# Designing an antibody Fv against YqfC

The target was the putative sporulation protein YqfC from Eubacteriales, possibly just one domain of it.

Target sequence: MLVFNMIRENISDNLKLPKEILLGASVLHVTGQYEIYIENYKNIIEYTDTLIKLQGKTCKMYITGKNLHIEYFNNEDMKIKGRFKNIEFV

Starting Fv, heavy (HC) and light (LC) chains, each numbered sequentially: VH: EVQLQQSGPELVKPGASVKVSCKASGYNIDQYIMYWVKQNHGESLEWIAYIMGIFDITFYNQKFQGKATVTLDKSSSTAFMHLNSLTSEDSAVYYCARYNGYYDFWGQGTLVTVSA VL: QAVVTQESALTTSPGETVTLTCRSSTGAITGGHTINWVQEKPDHLFSGLIGVGNKRVPGVPARFSGSLTGDKAVLTITGAQTEDEAIYFCALLDSRVVVFGGGTKLTVL

Modelled complex:
Amino acid sequence: MLVFNMIRENISDNLKLPKEILLGASVLHVTGQYEIYIENYKNIIEYTDTLIKLQGKTCKMYITGKNLHIEYFNNEDMKIKGRFKNIEFV
Amino acid sequence: EVQLQQSGPELVKPGASVKVSCKASGYNIDQYIMYWVKQNHGESLEWIAYIMGIFDITFYNQKFQGKATVTLDKSSSTAFMHLNSLTSEDSAVYYCARYNGYYDFWGQGTLVTVSA
Amino acid sequence: QAVVTQESALTTSPGETVTLTCRSSTGAITGGHTINWVQEKPDHLFSGLIGVGNKRVPGVPARFSGSLTGDKAVLTITGAQTEDEAIYFCALLDSRVVVFGGGTKLTVL
């Protein structure tokens, strides 16, 4: 596994592509406890006003809180607002 | 490219129902939020509802609870808004609009006229 | 329920900078709110202009910019053009509730 990851990072550097895309990472930008901007997610598993479950490329992301809502989404990014309590990577 | 094509004008009697369609082309309809907006005769706008097709989840303006029902048919790439128990206050132009953090595409509007 | 207030009408001239405002009855509009700006031209031709984070909709000219000033949201048209004559609506998104302003009729003479 470690050698495979090293090879992937070398390829990314040589091709000058974003490492997040080549390595399959989702990117979360968290502002305070009220906004999460997510890039490079794969799918949305569950959505309630207290729990949002997302499928990333390498892991799942479980976001808990109050008054949670997805402000917008598309095939590349999304923005979630509310009062966040916990972000769990599964 | 991306287009939202709405159904034609409707002239209906009080108490009847109407179903407005909004056909999306150029993108996957369930990957974006779709808004429905009412433009009253005096130019004011009101939000009716929005639908998240991928979840089959709809959020309604409380004012339109029981009046409007919004659905989405993924196989035909078409959003629908059903208005029931029509009165003269429902006479308006109705729009669908795609939302992506901004309203980037709008339907051409559907005129609904409720006349005795 | 919030009431969103805009100037009913404004007049400007080609090349001038004009500022349209948007205020909420429930308090100051802050960075925690989302404001959308929408343009209506004759025959019910609607176009989005500005959205989340004051981002312009792709294809909207750079003369349109959004900002927050004091307690209110502002749409600025820097160097107004005759084709900018239109009605401009702001939409306030707070949680899941959307409220449109009454619209500002902009005349360019």

All structures and binding effects here were predicted by computation, not measured in experiments.

## 1. HC 54, 55, 59 and 99

We began with HC I54->L, F55->W and F59->R in CDR-H2, and Y99->F in CDR-H3. The original residues, respectively, packed on target F73, lay across I44, Y47 and I70, grazed Y47, and leaned on Y72. The predicted effect was strongly negative. No reliable pose emerged, so the cause remained unclear.

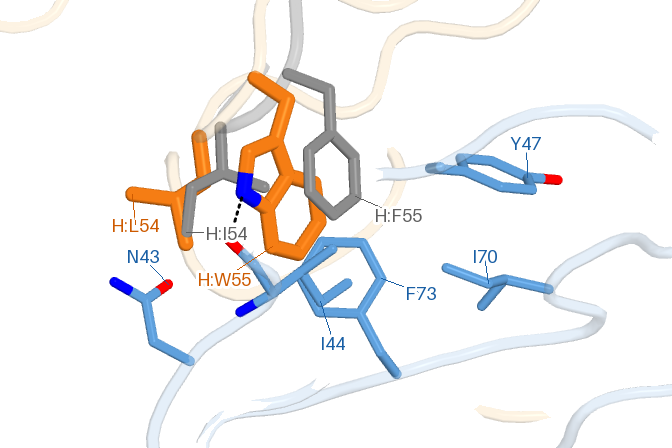
HC F55->W and I54->L near target I44, Y47 and F73, with old side chains gray, new ones orange and target residues blue. These views use one predicted model apiece and draw its polar contacts as dashes; the description keeps to bonds found in a majority of the models.

## 2. HC 33 and 55, LC 93 and 96

Next came HC I33->S (CDR-H1), HC F55->L, and LC L93->Y and R96->Y (CDR-L3). HC I33 had rested on target F73 and HC F55 on the I44 patch. LC L93 had packed on E71, and LC R96 had touched H69 and hydrogen-bonded to L68's backbone.

Predicted affinity was essentially unchanged, and the incumbent stayed. The leucine packed on target I44 and E46, while the other replacements only brushed their partners. These thinner contacts did not explain the tie.

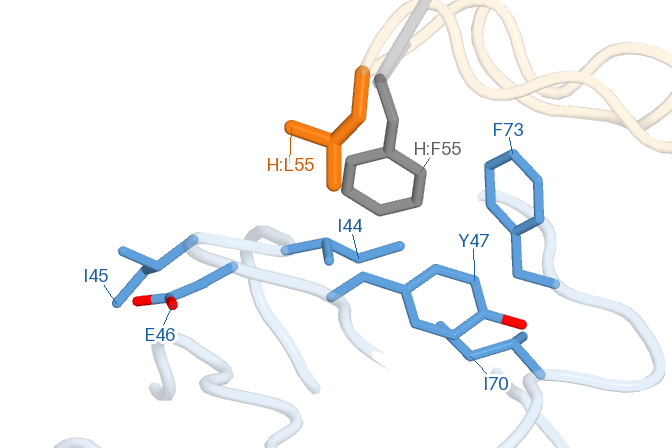
HC F55->L near target I44, E46 and Y47.

## 3. HC 99 and LC 93

HC Y99->D and LC L93->Y replaced residues packing on target Y72 and E71, respectively. This mutant was expected to reduce affinity sharply, and had no dependable pose. Since the tyrosine had been tolerated in mutant 2, suspicion fell on the aspartate, possibly repelled by target E71.

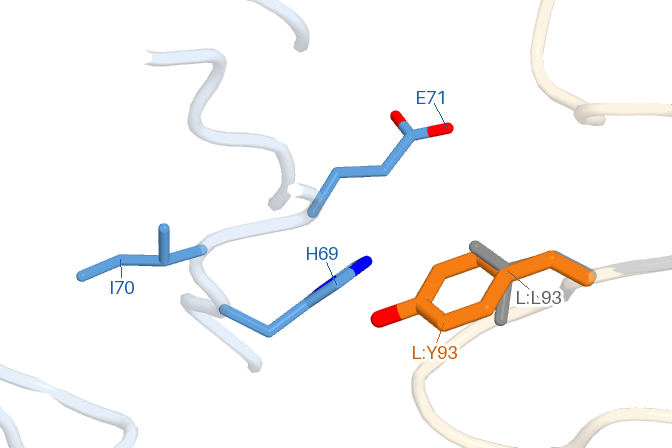
LC L93->Y, laid onto the incumbent's pose, near target H69 and E71.

## 4. HC 101, LC 34 and 96

HC G101->V changed a CDR-H3 glycine that skimmed target Y72. LC T34->I (CDR-L1) changed a threonine hydrogen-bonded to E71 and K81, and LC R96->G removed the side chain against H69. Predicted affinity fell steeply. The pose was uncertain, though isoleucine could not have replaced threonine's hydroxyl bonds.

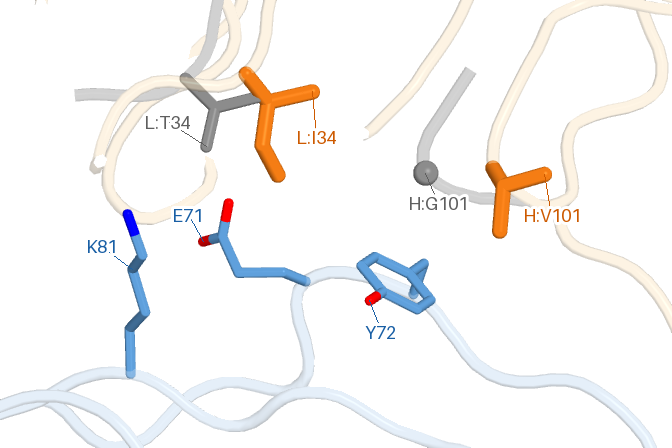
LC T34->I and HC G101->V near target E71, Y72 and K81.

## 5. HC 32 and 33, LC 33 and 93

HC Y32->Q and I33->V altered CDR-H1 residues on target N74 and F73. LC H33->D and L93->N altered a faint K81 contact and the packing on E71. The predicted effect was negative, with no trustworthy pose to explain it.

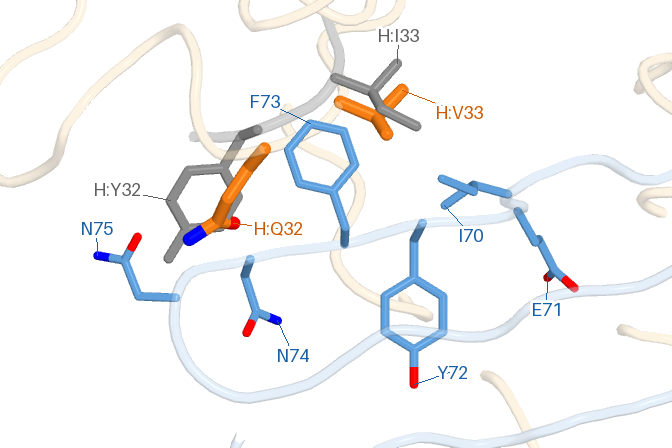
HC I33->V and Y32->Q near target F73 and N74.

## 6. HC 33 and 59, LC 32 and 34

Here HC I33->V and F59->W, at the target F73 and Y47 contacts, joined LC G32->L and T34->N, both at residues bonded to K81. Together they were expected to reduce affinity.

Both LC replacements kept their hydrogen bonds and the valine reached target Y72 and F73, but the tryptophan found no steady partner. Contacts elsewhere with Y47, E71 and H69 disappeared, suggesting a poorer overall fit.

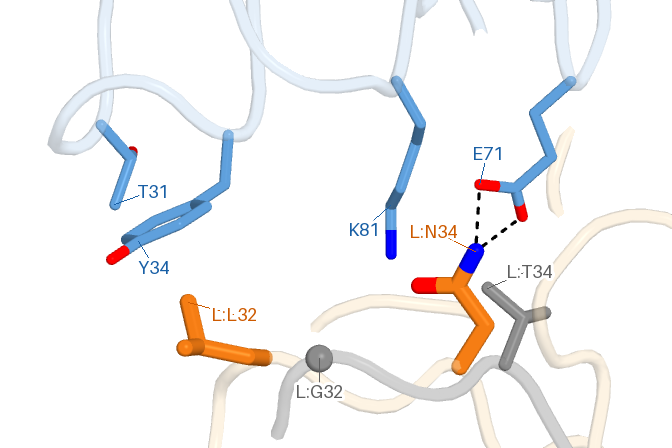
LC T34->N and G32->L near target E71 and K81.

## 7. HC 33, 55 and 100, LC 32

The mutations were HC I33->E, F55->W and N100->I, plus LC G32->R. The old residues contacted target F73, the I44 patch, N74 and K81, respectively. The predicted effect was heavily negative, without a credible pose. Putting a charge against F73, or losing the asparagine's hydrogen bond to N74, may have contributed.

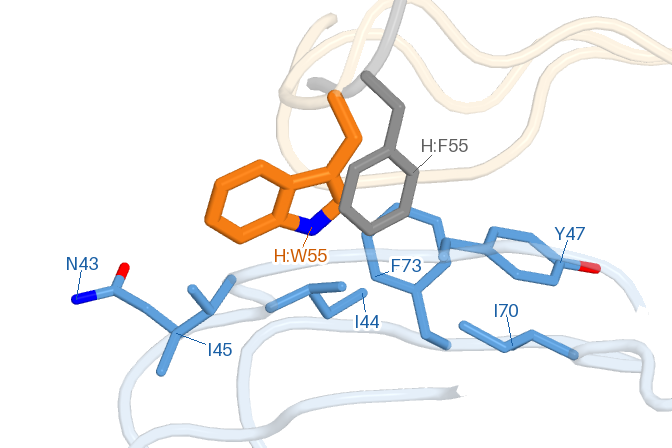
HC F55->W near target I44, Y47 and I70.

## 8. LC 32, 93 and 94

This mutant combined LC G32->A, L93->R and D94->Y. The glycine's backbone had bonded to target K81, the leucine had packed on E71, and the aspartate had lacked a regular partner. It was expected to enhance affinity and became the incumbent.

The arginine formed a salt bridge with target E71 and bonded to its backbone, the tyrosine bonded to N67, and the alanine made only light contacts. HC Y99 also gained a bond to E71. Better polar pairing plausibly helped, although no mutation was tested alone.

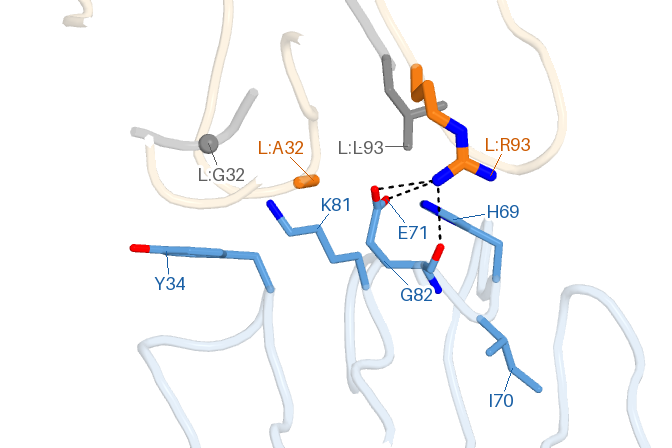
LC L93->R and G32->A near target E71, K81 and G82.

## 9. HC 101 and LC 34

HC G101->E and LC T34->E replaced the glycine beside target Y72 and the threonine at E71. The predicted loss of affinity was large. No pose was convincing, but added acids near E71 could have been repulsive.

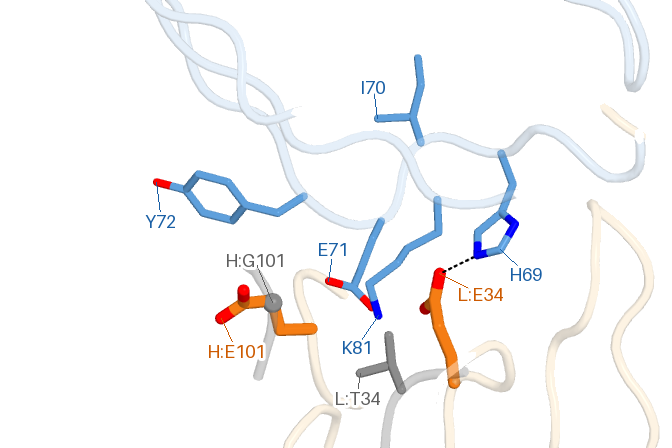
LC T34->E and HC G101->E near target E71, Y72 and K81.

## 10. HC 99 and 101, LC 95

HC Y99->R changed a tyrosine engaging target E71 and Y72, HC G101->A the glycine grazing Y72, and LC S95->H a serine whose backbone bonded to H69. The predicted effect was strongly negative.

Yet the arginine made a salt bridge with target E71, the alanine packed on Y72, and the histidine kept the backbone bond and touched N67. Charge pairing perhaps could not compensate for losing the tyrosine ring.

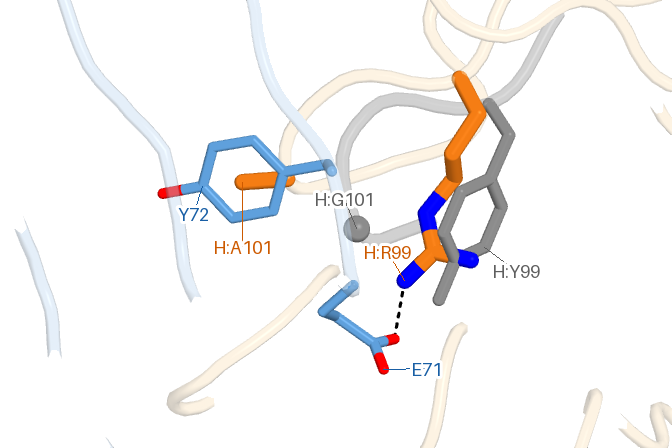
HC Y99->R and G101->A near target E71 and Y72.

## 11. HC 33 and 101

HC I33->F and G101->Y placed rings where isoleucine had met target F73 and glycine had scarcely reached Y72. The predicted effect was positive, and both were carried forward.

The phenylalanine spread over target I70, Y72 and F73, while the tyrosine packed on Y72 and hydrogen-bonded to N74. Broader aromatic packing was a likely reason, though the pair shared the credit.

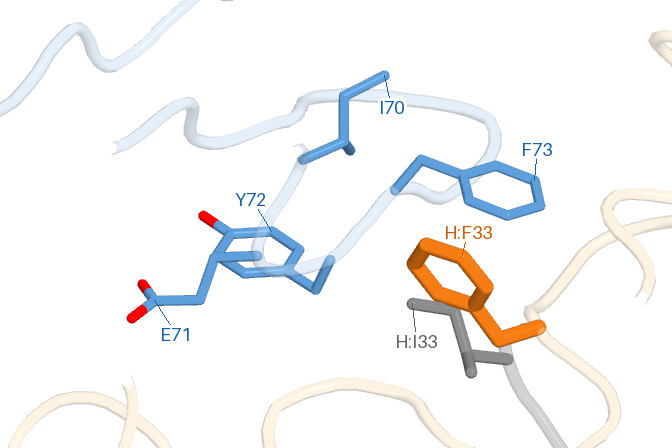
HC I33->F near target I70, Y72 and F73.

## 12. HC 30, 52 and 103, LC 96

We then saw HC D30->N, M52->I and Y103->F with LC R96->T. HC D30 had grazed target F73, HC M52 had covered Y47, I70 and F73, and HC Y103 had no lasting contact. LC R96 by then engaged Y47 and T48 and formed a salt bridge with D49.

The mutant was expected to enhance affinity and took over as incumbent. The isoleucine retained target Y47 and F73, the threonine packed on Y47 and D49, and the other replacements remained peripheral. HC I54 and F59 regained packing on F73 and Y47, perhaps outweighing the lost salt bridge.

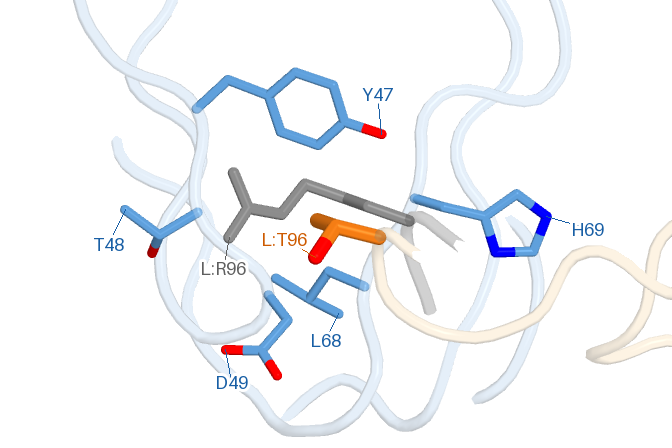
LC R96->T near target Y47, T48 and D49.

## 13. HC 52, 59 and 101

HC I52->P, F59->Y and Y101->D changed residues resting on target Y47 and F73, on Y47, and on Y72 and N74, respectively. Affinity was predicted to drop severely, and the pose was unresolved. Proline might have distorted CDR-H2, and aspartate offered no ring for Y72.

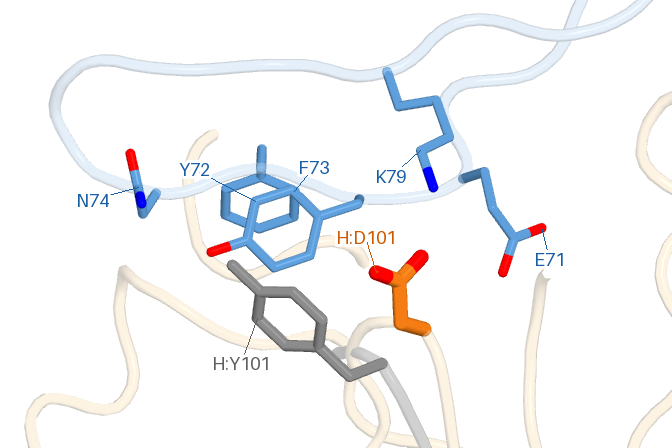
HC Y101->D near target E71, Y72 and N74.

## 14. HC 59, 99 and 101, LC 94

HC F59->L, Y99->R and Y101->Q, with LC Y94->L, replaced aromatics contacting target Y47, E71's backbone, Y72 and N74, and N67, respectively. The predicted effect was negative.

Each replacement still touched the target, but the hydrogen bonds from HC 101 to N74 and LC 94 to N67 vanished, a possible explanation.

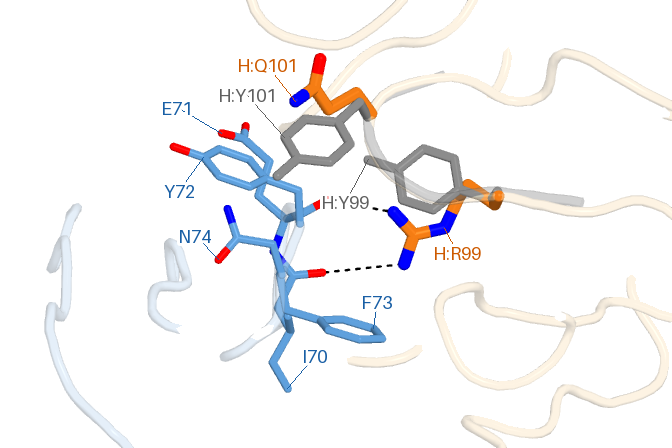
HC Y101->Q and Y99->R near target E71, Y72 and N74.

## 15. HC 57, 59 and 101, LC 32

HC I57->A and F59->L altered CDR-H2 packing on target I44 and Y47. HC Y101->D altered the Y72 and N74 contact, and LC A32->G the packing on G82. This combination was expected to reduce affinity greatly.

The leucine held target Y47, but the alanine lost contact and the glycine kept only faint ones. The aspartate paired with K79 yet sat near like-charged E71. Repulsion and lost packing probably both mattered.

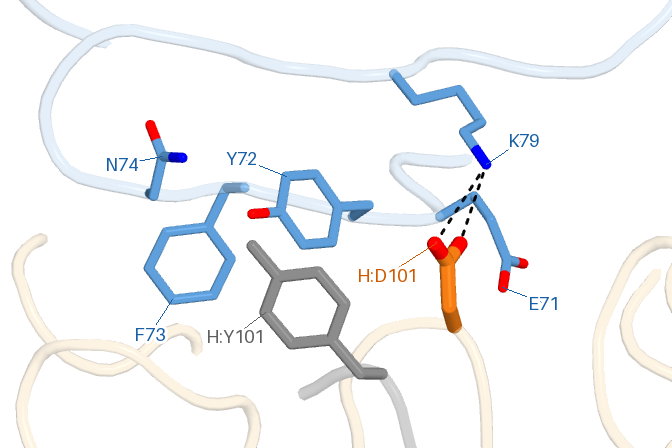
HC Y101->D near target E71, Y72 and K79.

## 16. HC 101, LC 93, 95 and 96

HC Y101->S accompanied LC R93->K, S95->A and T96->W. The tyrosine had engaged target Y72 and N74, the arginine the I70 and E71 backbone, the serine D49 and N67, and the threonine Y47 and D49. The predicted effect was deeply negative. With no firm pose, disrupted hydrogen bonding was only a guess.

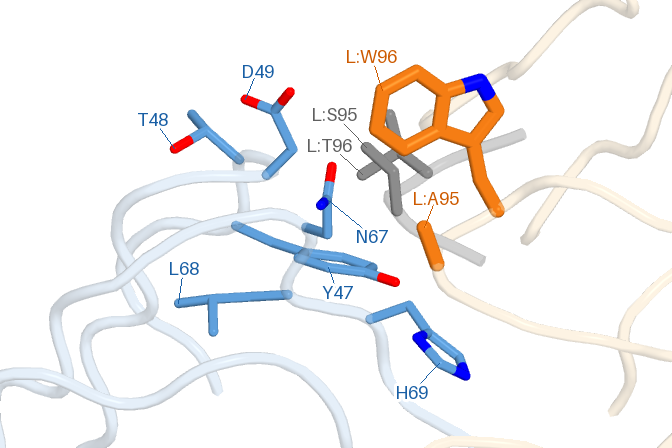
LC S95->A and T96->W near target Y47, D49 and N67.

## 17. LC 31, 52 and 95

LC G31->F changed a glycine whose backbone bonded to target K81, LC V52->R (CDR-L2) a valine on E71 and Y72, and LC S95->L the serine bonded to D49 and N67. A large reduction in affinity was expected.

The phenylalanine packed on target Y34 and the arginine stayed on E71 and Y72. However, the bonds from LC 31 to K81 and LC 95 to D49 were gone, suggesting these sites suited small residues.

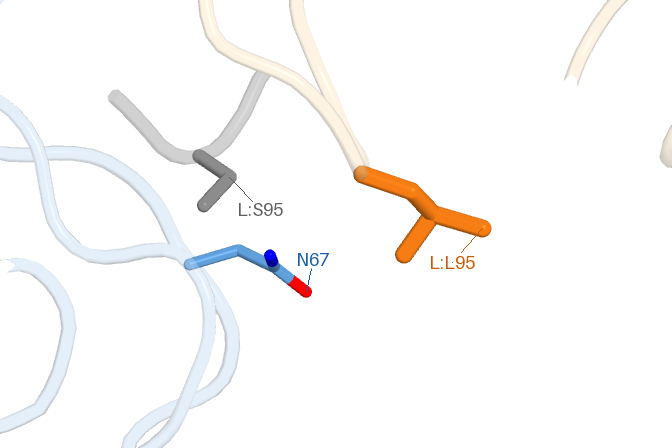
LC S95->L near target N67, with the incumbent laid onto the new pose.

## What the target wanted

The best design was mutant 12, carrying the mutations from mutants 8, 11 and 12. It had a confidently modelled interface and was expected to bind far better than the start.

Final sequence: VH: EVQLQQSGPELVKPGASVKVSCKASGYNINQYFMYWVKQNHGESLEWIAYIIGIFDITFYNQKFQGKATVTLDKSSSTAFMHLNSLTSEDSAVYYCARYNYYFDFWGQGTLVTVSA VL: QAVVTQESALTTSPGETVTLTCRSSTGAITGAHTINWVQEKPDHLFSGLIGVGNKRVPGVPARFSGSLTGDKAVLTITGAQTEDEAIYFCALRYSTVVVFGGGTKLTVL

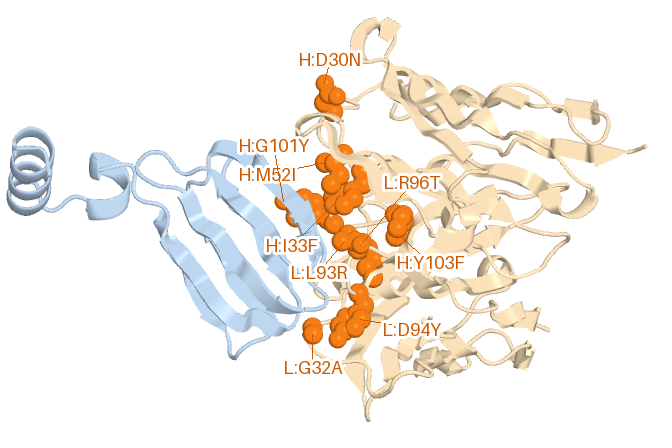
The final complex, with the target pale blue, the binder pale orange and changed side chains as orange spheres.

The predictions favored hydrophobic cover for target I44, Y47 and F73, supplied by HC F33, I52, I54, F55, I57 and F59. They favored tyrosine at HC 101, packing on Y72 and bonding to N74.

Along the target's H69–F73 strand, they favored hydrogen-bonding side chains at HC Y99, HC N100, LC T34 and LC R93. Around D49 and N67, they preferred LC Y94 beside the small, polar LC S95 and T96, and near K81, the compact LC G31 and A32.

They disfavored mutants that brought acids near target E71, put tryptophan at HC 55, or replaced HC Y99, HC Y101, LC T34 or LC S95. Because mutations always came in groups, these preferences remained inferences.